Mutating a minibinder against a SnoaL-like protein

The target is a SnoaL-like protein from Sinimarinibacterium flocculans.

Target sequence: MPGPFKPDTPLVNPPESEEVSAPPAKKVEGLGNLEKEEQALRARVEARWDALIKVDMAKVYEFATPTYRKANSLNHLNNQYAAQVQRDSIRIDSVRFEEGTPPSAKVALTLYFTTSGFGGSDPLKLDAPVTDTWVKVDGEWWYVEPR

Starting binder, 65 residues: SLEEEIEGLPEQFQILVYGIMKIRRKLRNNPDMDPAERRYLERHLKFLEKQLKRAAAGMADDDDQ

Modelled complex:
């Protein structure tokens, strides 16, 4: 029996060429504090996305701001992630810190994901840019869930 | 800009919009593609569009309560 048609036309953008890397955004001089902040934030971003990929929504919920968790249940959070997609991996593309009260950061990333379609037909791989917003409250970075 | 508007949306909405845009572009740019491949992409497009409508209706229902 011949195999199915070959939907191997890529709908996932290849990762940006490693050969043409963006310059490091930061100068080492005078940014030691921001470097530590970025390292801490990147670790939290990766941990939250790992939980999303594993569909550990209780753990995802723990990264949300204390204000969000007081106003919204885990079940409410699940509705914001109800789309039937399989999250496969991320690539953090950049981190931009913004001054304010509280301090905040925008994390631009690329999500690689898979959609199963109706009835779980042959899966389609996709990618999309995503921007996450984080705020620092009481010495810790928290993810800002959209309301 | 469109990118700025998408960036402000919930995460699942952002990925659905970009996923739909990619499939639509593929279909538009390849009018002579194999019919089986076209049907495959159209099924996924319809699925994602339904997911997007569900996500959008949920946001609107919260305001209409």
């Amino acid at each position: 029996m011949p195999g199915p048609f070959k939907p191997d036309t890529p709908l996932v953008n290849p990762p940006e060429s490693e050969e043409v890397s963006a310059p490091p955004a930061k100068k080492v001089e005078g940014l030691g504090n921001l470097e530590k902040e970025e390292q801490a934030l990147r670790a939290r971003v990766e941990a939250r996305w790992d939980a999303l990929i594993k569909v550990d929504m209780a753990k995802v919920y723990e990264f949300a701001t204390p204000t969000y968790r007081k106003a919204n249940s885990l079940n409410h959070l699940n509705n914001q992630y109800a789309a039937q997609v399989q999250r496969d991996s991320i690539r953090i593309d950049s981190v931009r810190f913004e001054e304010g009260t509280p301090p905040s950061a925008k994390v631009a990333l690329t999500l690689y994901f898979t959609t199963s379609g109706f009835g779980g037909s042959d899966p389609l791989k996709l990618d999309a840019p995503v921007t996450d917003t984080w705020v620092k409250v009481d010495g810790e970075w928290w993810y800002v869930e959209p309301r | 800009s469109l990118e700025e508007e998408i960036e402000g949306l919930p995460e699942q909405f952002q990925i659905l919009v970009y996923g739909i845009m990619k499939i639509r572009r593929k279909l538009r740019n390849n009018p002579d593609m194999d019919p089986a491949e076209r049907r495959y992409l159209e099924r996924h497009l319809k699925f994602l569009e339904k997911q997007l409508k569900r996500a959008a209706a949920g946001m609107a229902d919260d305001d209409d309560q």

Every structure and binding outcome here is computed, and none has been measured.

The first round applies L16N/K22R/K46R to the starting binder. Its L16 and K46 graze the target's A83 and F118, while K22 forms a salt bridge and a hydrogen bond with the target's D127. Would these mutations strengthen the grip? No, the predicted grip is far weaker. The variant cannot be placed reliably on the target, and no mutation can be blamed individually.

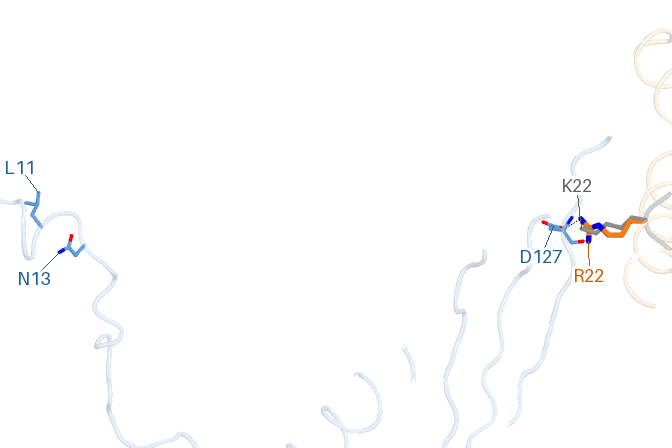
K22R beside the target's L11, N13 and D127, with the old side chain gray, the new one orange and target residues blue. Dashes in these pictures mark polar contacts in a single prediction; the text follows the consensus of the predictions, so the two can differ.

Q51E changes a glutamine in the binder's third helix that skims the target's A82, A83 and Q84. Which binds more tightly, the variant or the starting binder? Neither; their predictions look equivalent. E51 rests against Q84 and hydrogen bonds to its backbone, but the binder's K50 leaves the target's F118, so gains and losses may cancel.

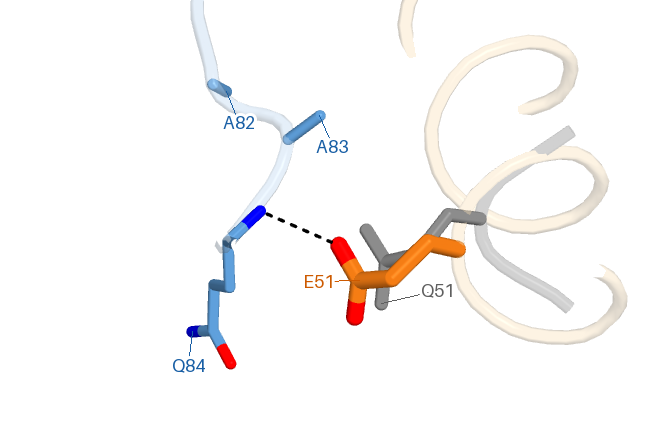
Q51E with the target's A82, A83 and Q84.

L16Y enlarges the second-helix leucine that grazes the target's A83. Does it leave affinity intact? No, predicted affinity drops. The tyrosine only brushes the target's A83, Q84 and V85, while the binder's Q12 loses its hold on A83. The ring may displace its neighbors without finding a pocket of its own.

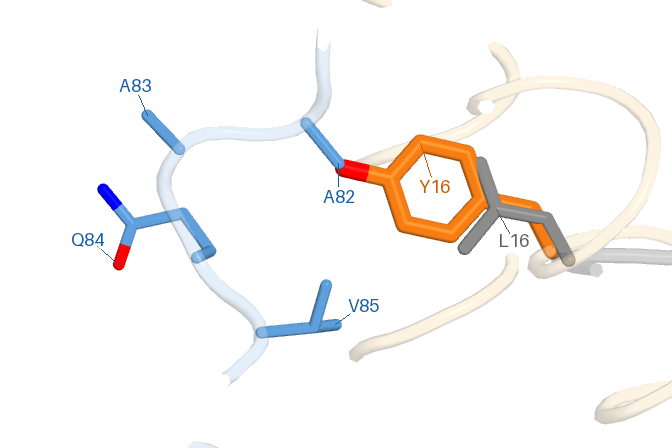
L16Y with the target's A82, A83, Q84 and V85.

E11R reverses a charge in the second helix. The glutamate pairs with the target's R48, lies against W49 and hydrogen bonds to Y81, though it also sits near the negative D132. Is this a downgrade? Yes, a large one in the prediction. No convincing complex emerges, plausibly because a positive side chain now faces a target arginine.

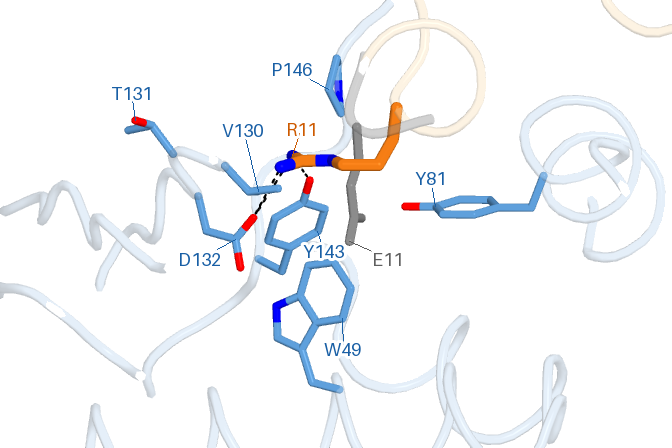
E11R with the target's W49, Y81, V130, T131 and D132.

E11L replaces the same glutamate, and its bonds to the target's R48 and Y81, with a hydrophobic residue. Would ordering it give you a better binder? No, a much worse one is expected. Leucine fits against the target's W49, Y81 and V130, but the salt bridge and hydrogen bond are gone. Nonpolar contact apparently cannot replace them.

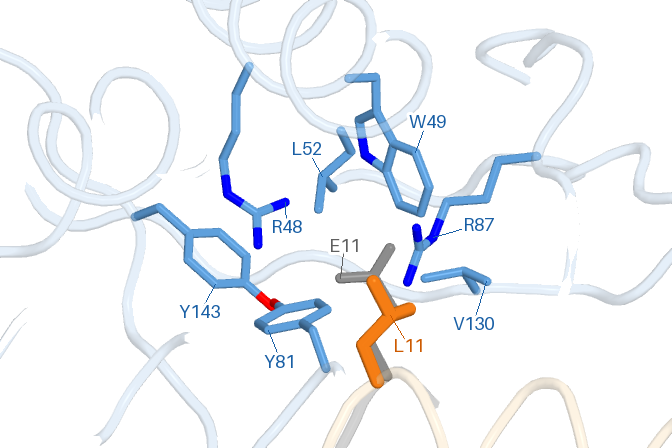
E11L with the target's R48, W49, Y81, R87 and V130.

G8E/I15T/Y40N alters each of the binder's helices. G8 has no steady partner, I15 sits against the target's L111, F113 and A128, and Y40 touches its F5, D122 and L124 while hydrogen bonding to the backbone of D122 and P123. Would these mutations strengthen the grip? Yes, predicted binding improves, and this becomes the best design so far. E8 gains a salt bridge to the target's K106, T15 still meets L111 and F113, and N40 keeps the bond to D122. The binder's H44 also gains a hydrogen bond to the target's T115. The new charge pair and smaller side chains may seat the binder better, but the credit cannot be divided.

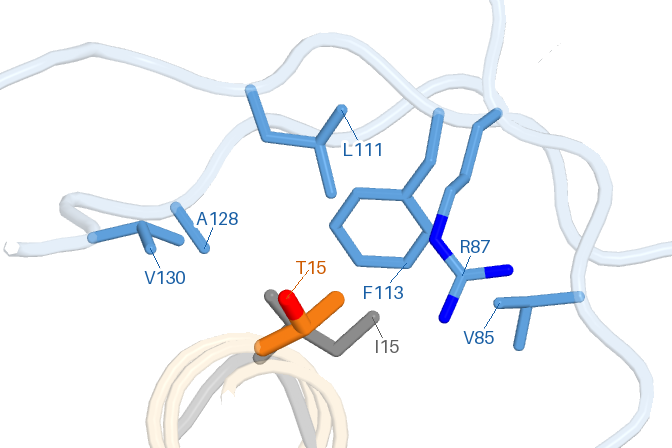
I15T with the target's V85, R87, L111, F113, A128 and V130.

On this new base comes L16F/K22D/R54I. The binder's L16 grazes the target's A83 and V85, K22 pairs with D127, and R54 hydrogen bonds to A82 and Q84. Which binds more tightly, the variant or the best design so far? The best design so far, by a wide predicted margin. The variant finds no dependable placement. An aspartate facing D127 should repel it, and isoleucine cannot make arginine's hydrogen bonds, though neither effect is isolated.

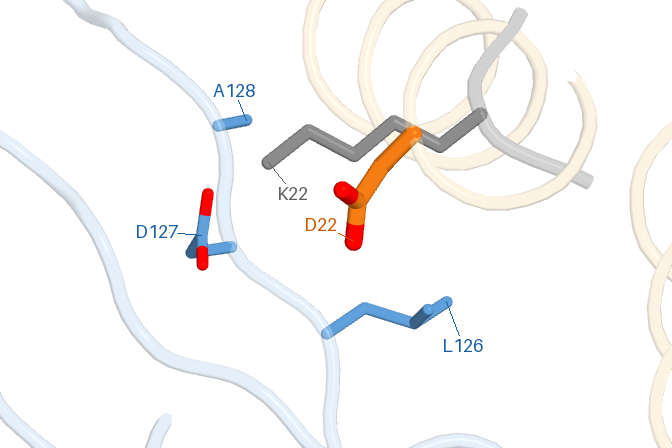
K22D with the target's L126, D127 and A128.

I23R changes a binder isoleucine nestled against the target's L124 and L126. Does affinity survive? No, predicted affinity falls sharply. The complex cannot be modelled with confidence, probably because burying a long, charged side chain against leucines is costly.

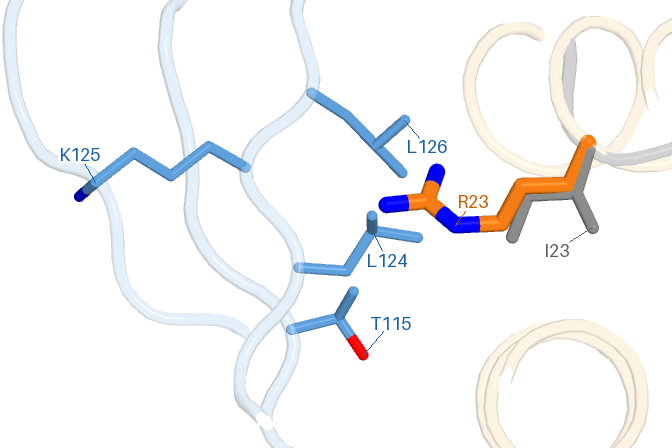
I23R, laid onto the earlier design's pose, with the target's T115, L124, K125 and L126.

K22R/L48N/Q51T returns to the lysine paired with the target's D127. The binder's L48 lightly touches the target's V85, T115 and L126, and Q51 meets A83 and hydrogen bonds to Q84's backbone. Should this count as a downgrade? Yes, a severe one by prediction, with no trustworthy complex. K22R has now appeared in two losing combinations but never alone, and a polar residue at the largely nonpolar site around binder position 48 could equally be responsible.

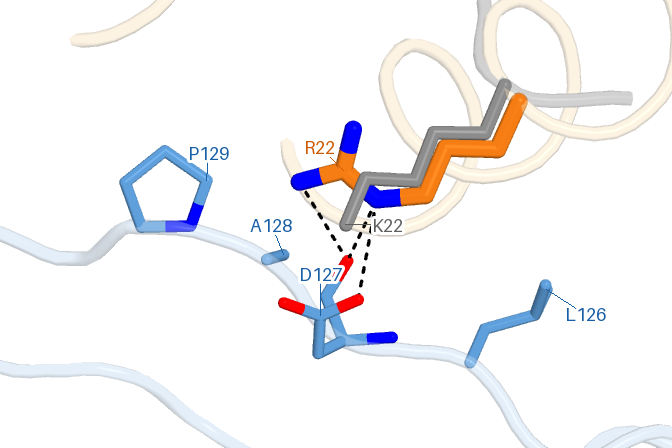
K22R with the target's L126, D127, A128 and P129.

Next is E11D/Q14E/M59D. In the best design so far, E11 pairs with the target's R87 and touches W49 and V130, Q14 hydrogen bonds to T131's backbone, and M59 lies along R147. Would ordering this variant get you a better binder? No, the prediction is far worse. Its position on the target is uncertain. Aspartate may be too short to do E11's job, though the other mutations cloud that reading.

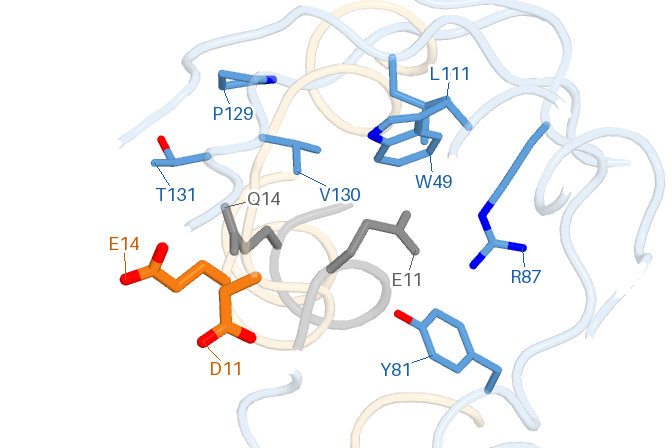
E11D and Q14E, laid onto the earlier design's pose, with the target's W49, R87, V130 and T131.

T15V swaps a hydroxyl for a methyl where the binder meets the target's L111 and F113. Would that tighten the grip? No, the modelled grip weakens greatly. Valine touches the same residues, while the binder's H44 loses the target's G117. Threonine's polarity may matter, but the local contacts do not explain so large a drop.

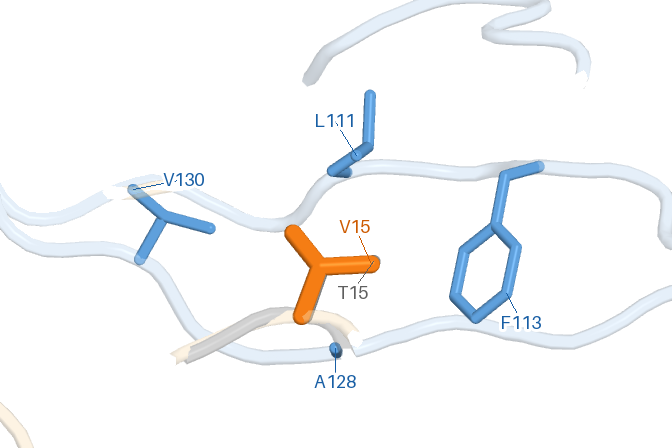
T15V with the target's L111, F113, A128 and V130.

E7A trims a first-helix glutamate that leans on the target's T131. Which holds the target more tightly, the variant or the best design so far? The variant, according to the prediction, so E7A is carried forward. Alanine still touches T131, and no new contact accounts for the gain. It may stabilize the helix or ease repulsion within an acidic stretch of the binder.

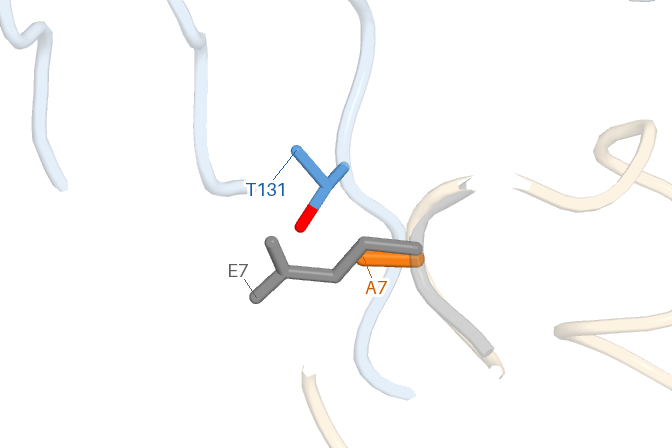
E7A with the target's T131.

D62S changes an aspartate near the binder's C-terminus that touches the target's H76 and hydrogen bonds to N79 and Q80. Is affinity preserved? Yes, predicted affinity is about the same, and the mutation is not kept. Serine retains only the H76 contact, suggesting that those hydrogen bonds add little.

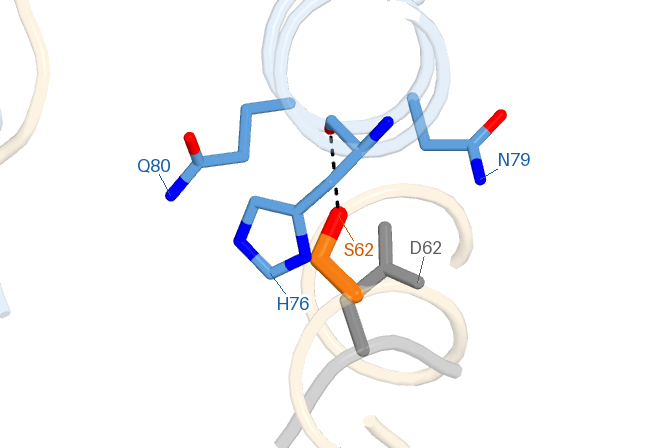
D62S with the target's H76, N79 and Q80.

In L41M/L48F/Q65K, the binder's L41 starts against the target's L124, L48 grazes V85, T115 and L126, and Q65 hydrogen bonds to H76. Is the variant a step down? Yes, a long predicted step down. M41 keeps L124 and F48 presses against the target's V85, F113, T115 and L126, but K65 has no steady partner and the binder's I23 loses L124. The phenylalanine may crowd the interface, although its effect is not separated from the others.

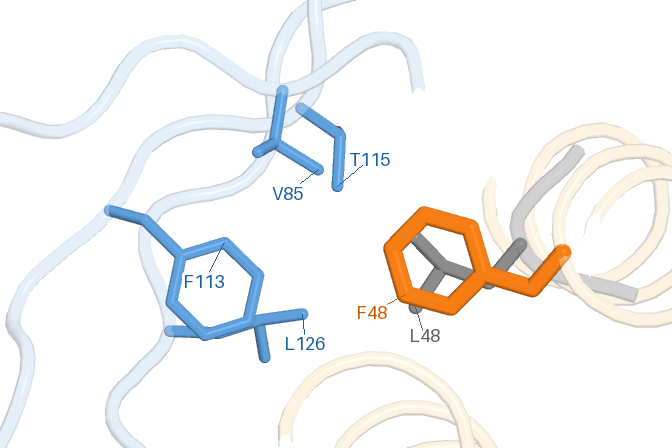
L48F with the target's V85, F113, T115 and L126.

E4D/H44Q/K50F involves the binder's E4, which has no steady target contact, and K50, which lies on the target's F118. Between them, H44 nestles into the target's T115 to L124 stretch, hydrogen bonding to T115, G117 and D122. Would ordering this give you a better binder? No, an equivalent one is expected, and it is set aside. D4 stays free, F50 keeps F118, and Q44 preserves those hydrogen bonds. Polar groups seem to matter more than a ring at binder position 44.

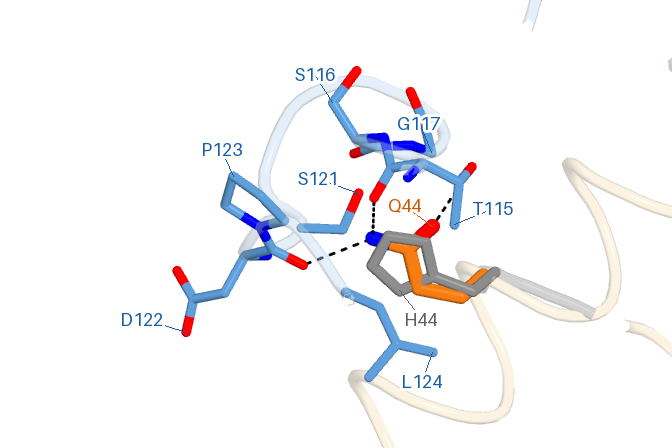
H44Q with the target's T115, S116, G117, D122 and L124.

F47D/K50L/G58K alters the third helix, where F47 covers the target's T115, G117 and F118, K50 meets F118, and G58 skims N79 and Q80. Would it strengthen the grip? No, predicted binding is much weaker. D47 keeps only F118, L50 loses steady contact, and K58 reaches N79. Trading an aromatic ring for a charge beside F118 is a plausible cause, though untested alone.

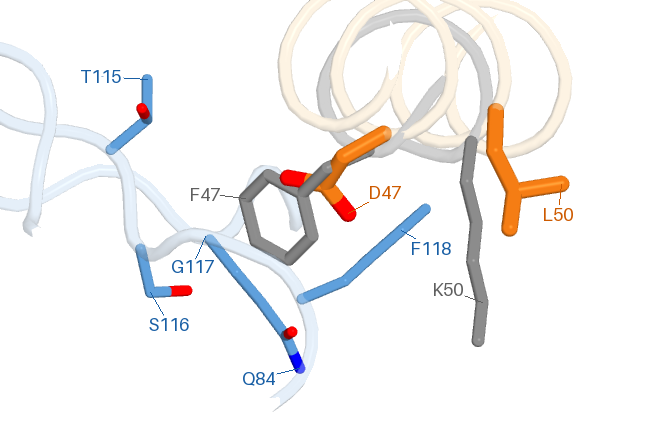
F47D and K50L with the target's Q84, T115, S116, G117 and F118.

D63A replaces the aspartate in the binder's tail that forms a salt bridge with the target's R147. Which binds more tightly, the variant or the best design so far? The prediction favors the best design so far. Alanine has no steady partner, and the binder's H44 also loses the target's G117 and S121. The salt bridge probably helps anchor the third helix.

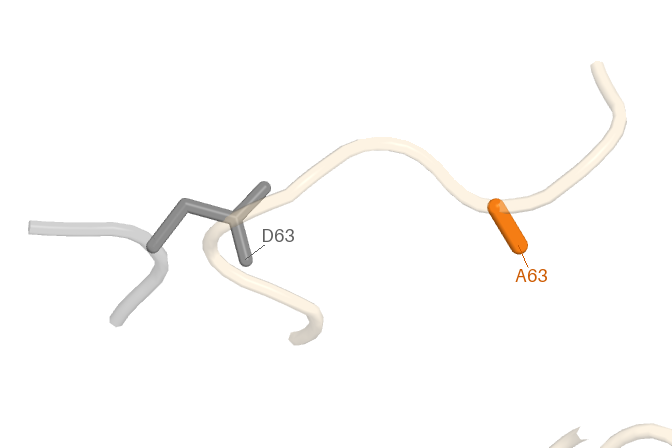
D63A, with the old binder laid onto the new pose and no target residue close enough to draw.

L9Y changes a leucine in the loop after the binder's first helix, with only a glancing contact to the target's P146. Does it leave affinity intact? No, computed affinity drops steeply. Tyrosine makes the same slight contact, while the binder's Q12 and H44 lose hydrogen bonds to the target's A82 and G117. The leucine may help position the binder's own helices.

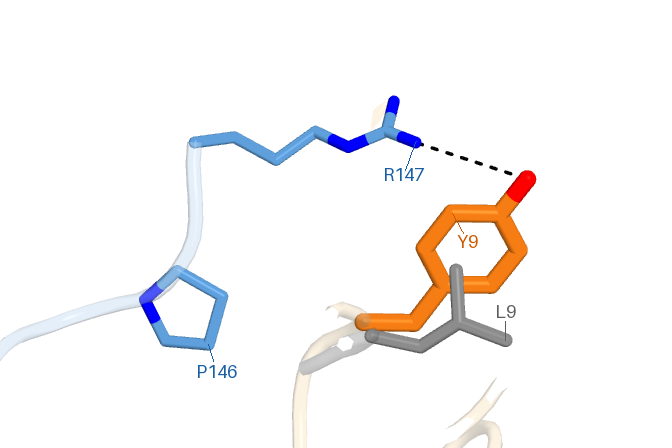
L9Y with the target's P146 and R147.

E8D/E11H/R43G changes the glutamates paired with the target's K106 and R87, plus an arginine skimming its F118 to S121 loop. Is this a downgrade? Yes, a large predicted one. Both salt bridges vanish: D8 merely grazes the target's P146, and H11 touches W49 and hydrogen bonds to Y81. G43 barely reaches F118. The lost charge pairs are likely contributors, and glycine may also loosen the helix.

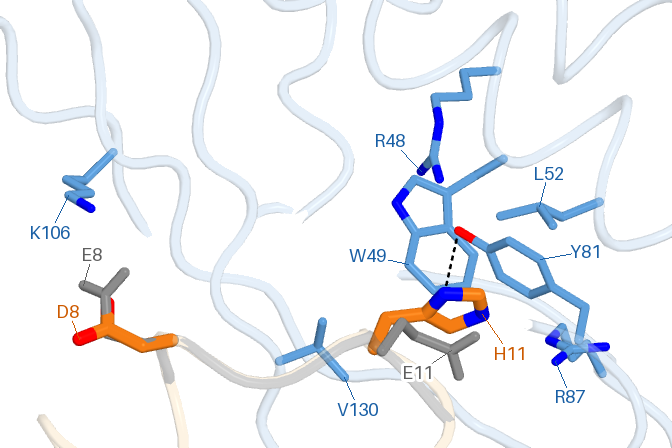
E11H and E8D with the target's R48, W49, Y81, R87 and K106.

The best design overall carries E7A/G8E/I15T/Y40N. It is predicted to bind better than the start, and its interface is modelled with confidence.

Final sequence: SLEEEIAELPEQFQTLVYGIMKIRRKLRNNPDMDPAERRNLERHLKFLEKQLKRAAAGMADDDDQ

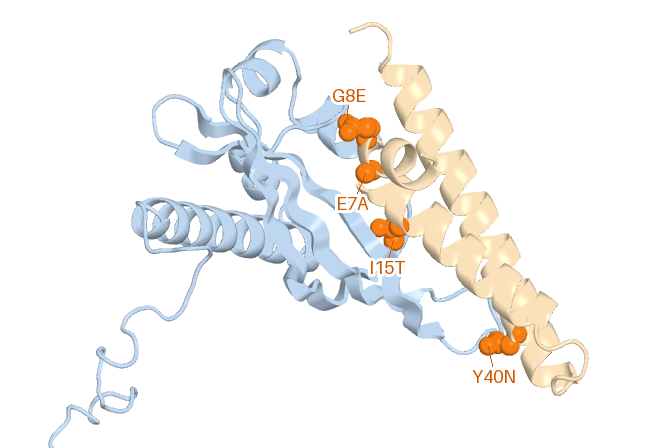
The final complex, with the target pale blue, the binder pale orange and side chains that differ from the start as orange spheres.

The predictions favor a binder that meets this target's positive charges with acidic side chains: E11 at the target's R87 and D63 at R147, with less direct evidence for E8 at K106. The binder's K22 supplies the opposite charge for the target's D127. Between these pairs, the favored design places hydrophobic I23 and L41 against the target's L124, aromatic F47 against F118, and threonine rather than valine at position 15 against L111 and F113. Binder Q12 and H44 hydrogen bond to the target's backbone around A82 and G117, and glutamine appears able to stand in at 44.

Alanine is favored over glutamate at binder position 7, while 51 and 62 tolerate the polar replacements tried singly. The predictions argue against removing the negative charge at binder position 11 or 63, putting arginine at 23, or introducing tyrosine at 9 or 16, even though those leucines hardly touch the target.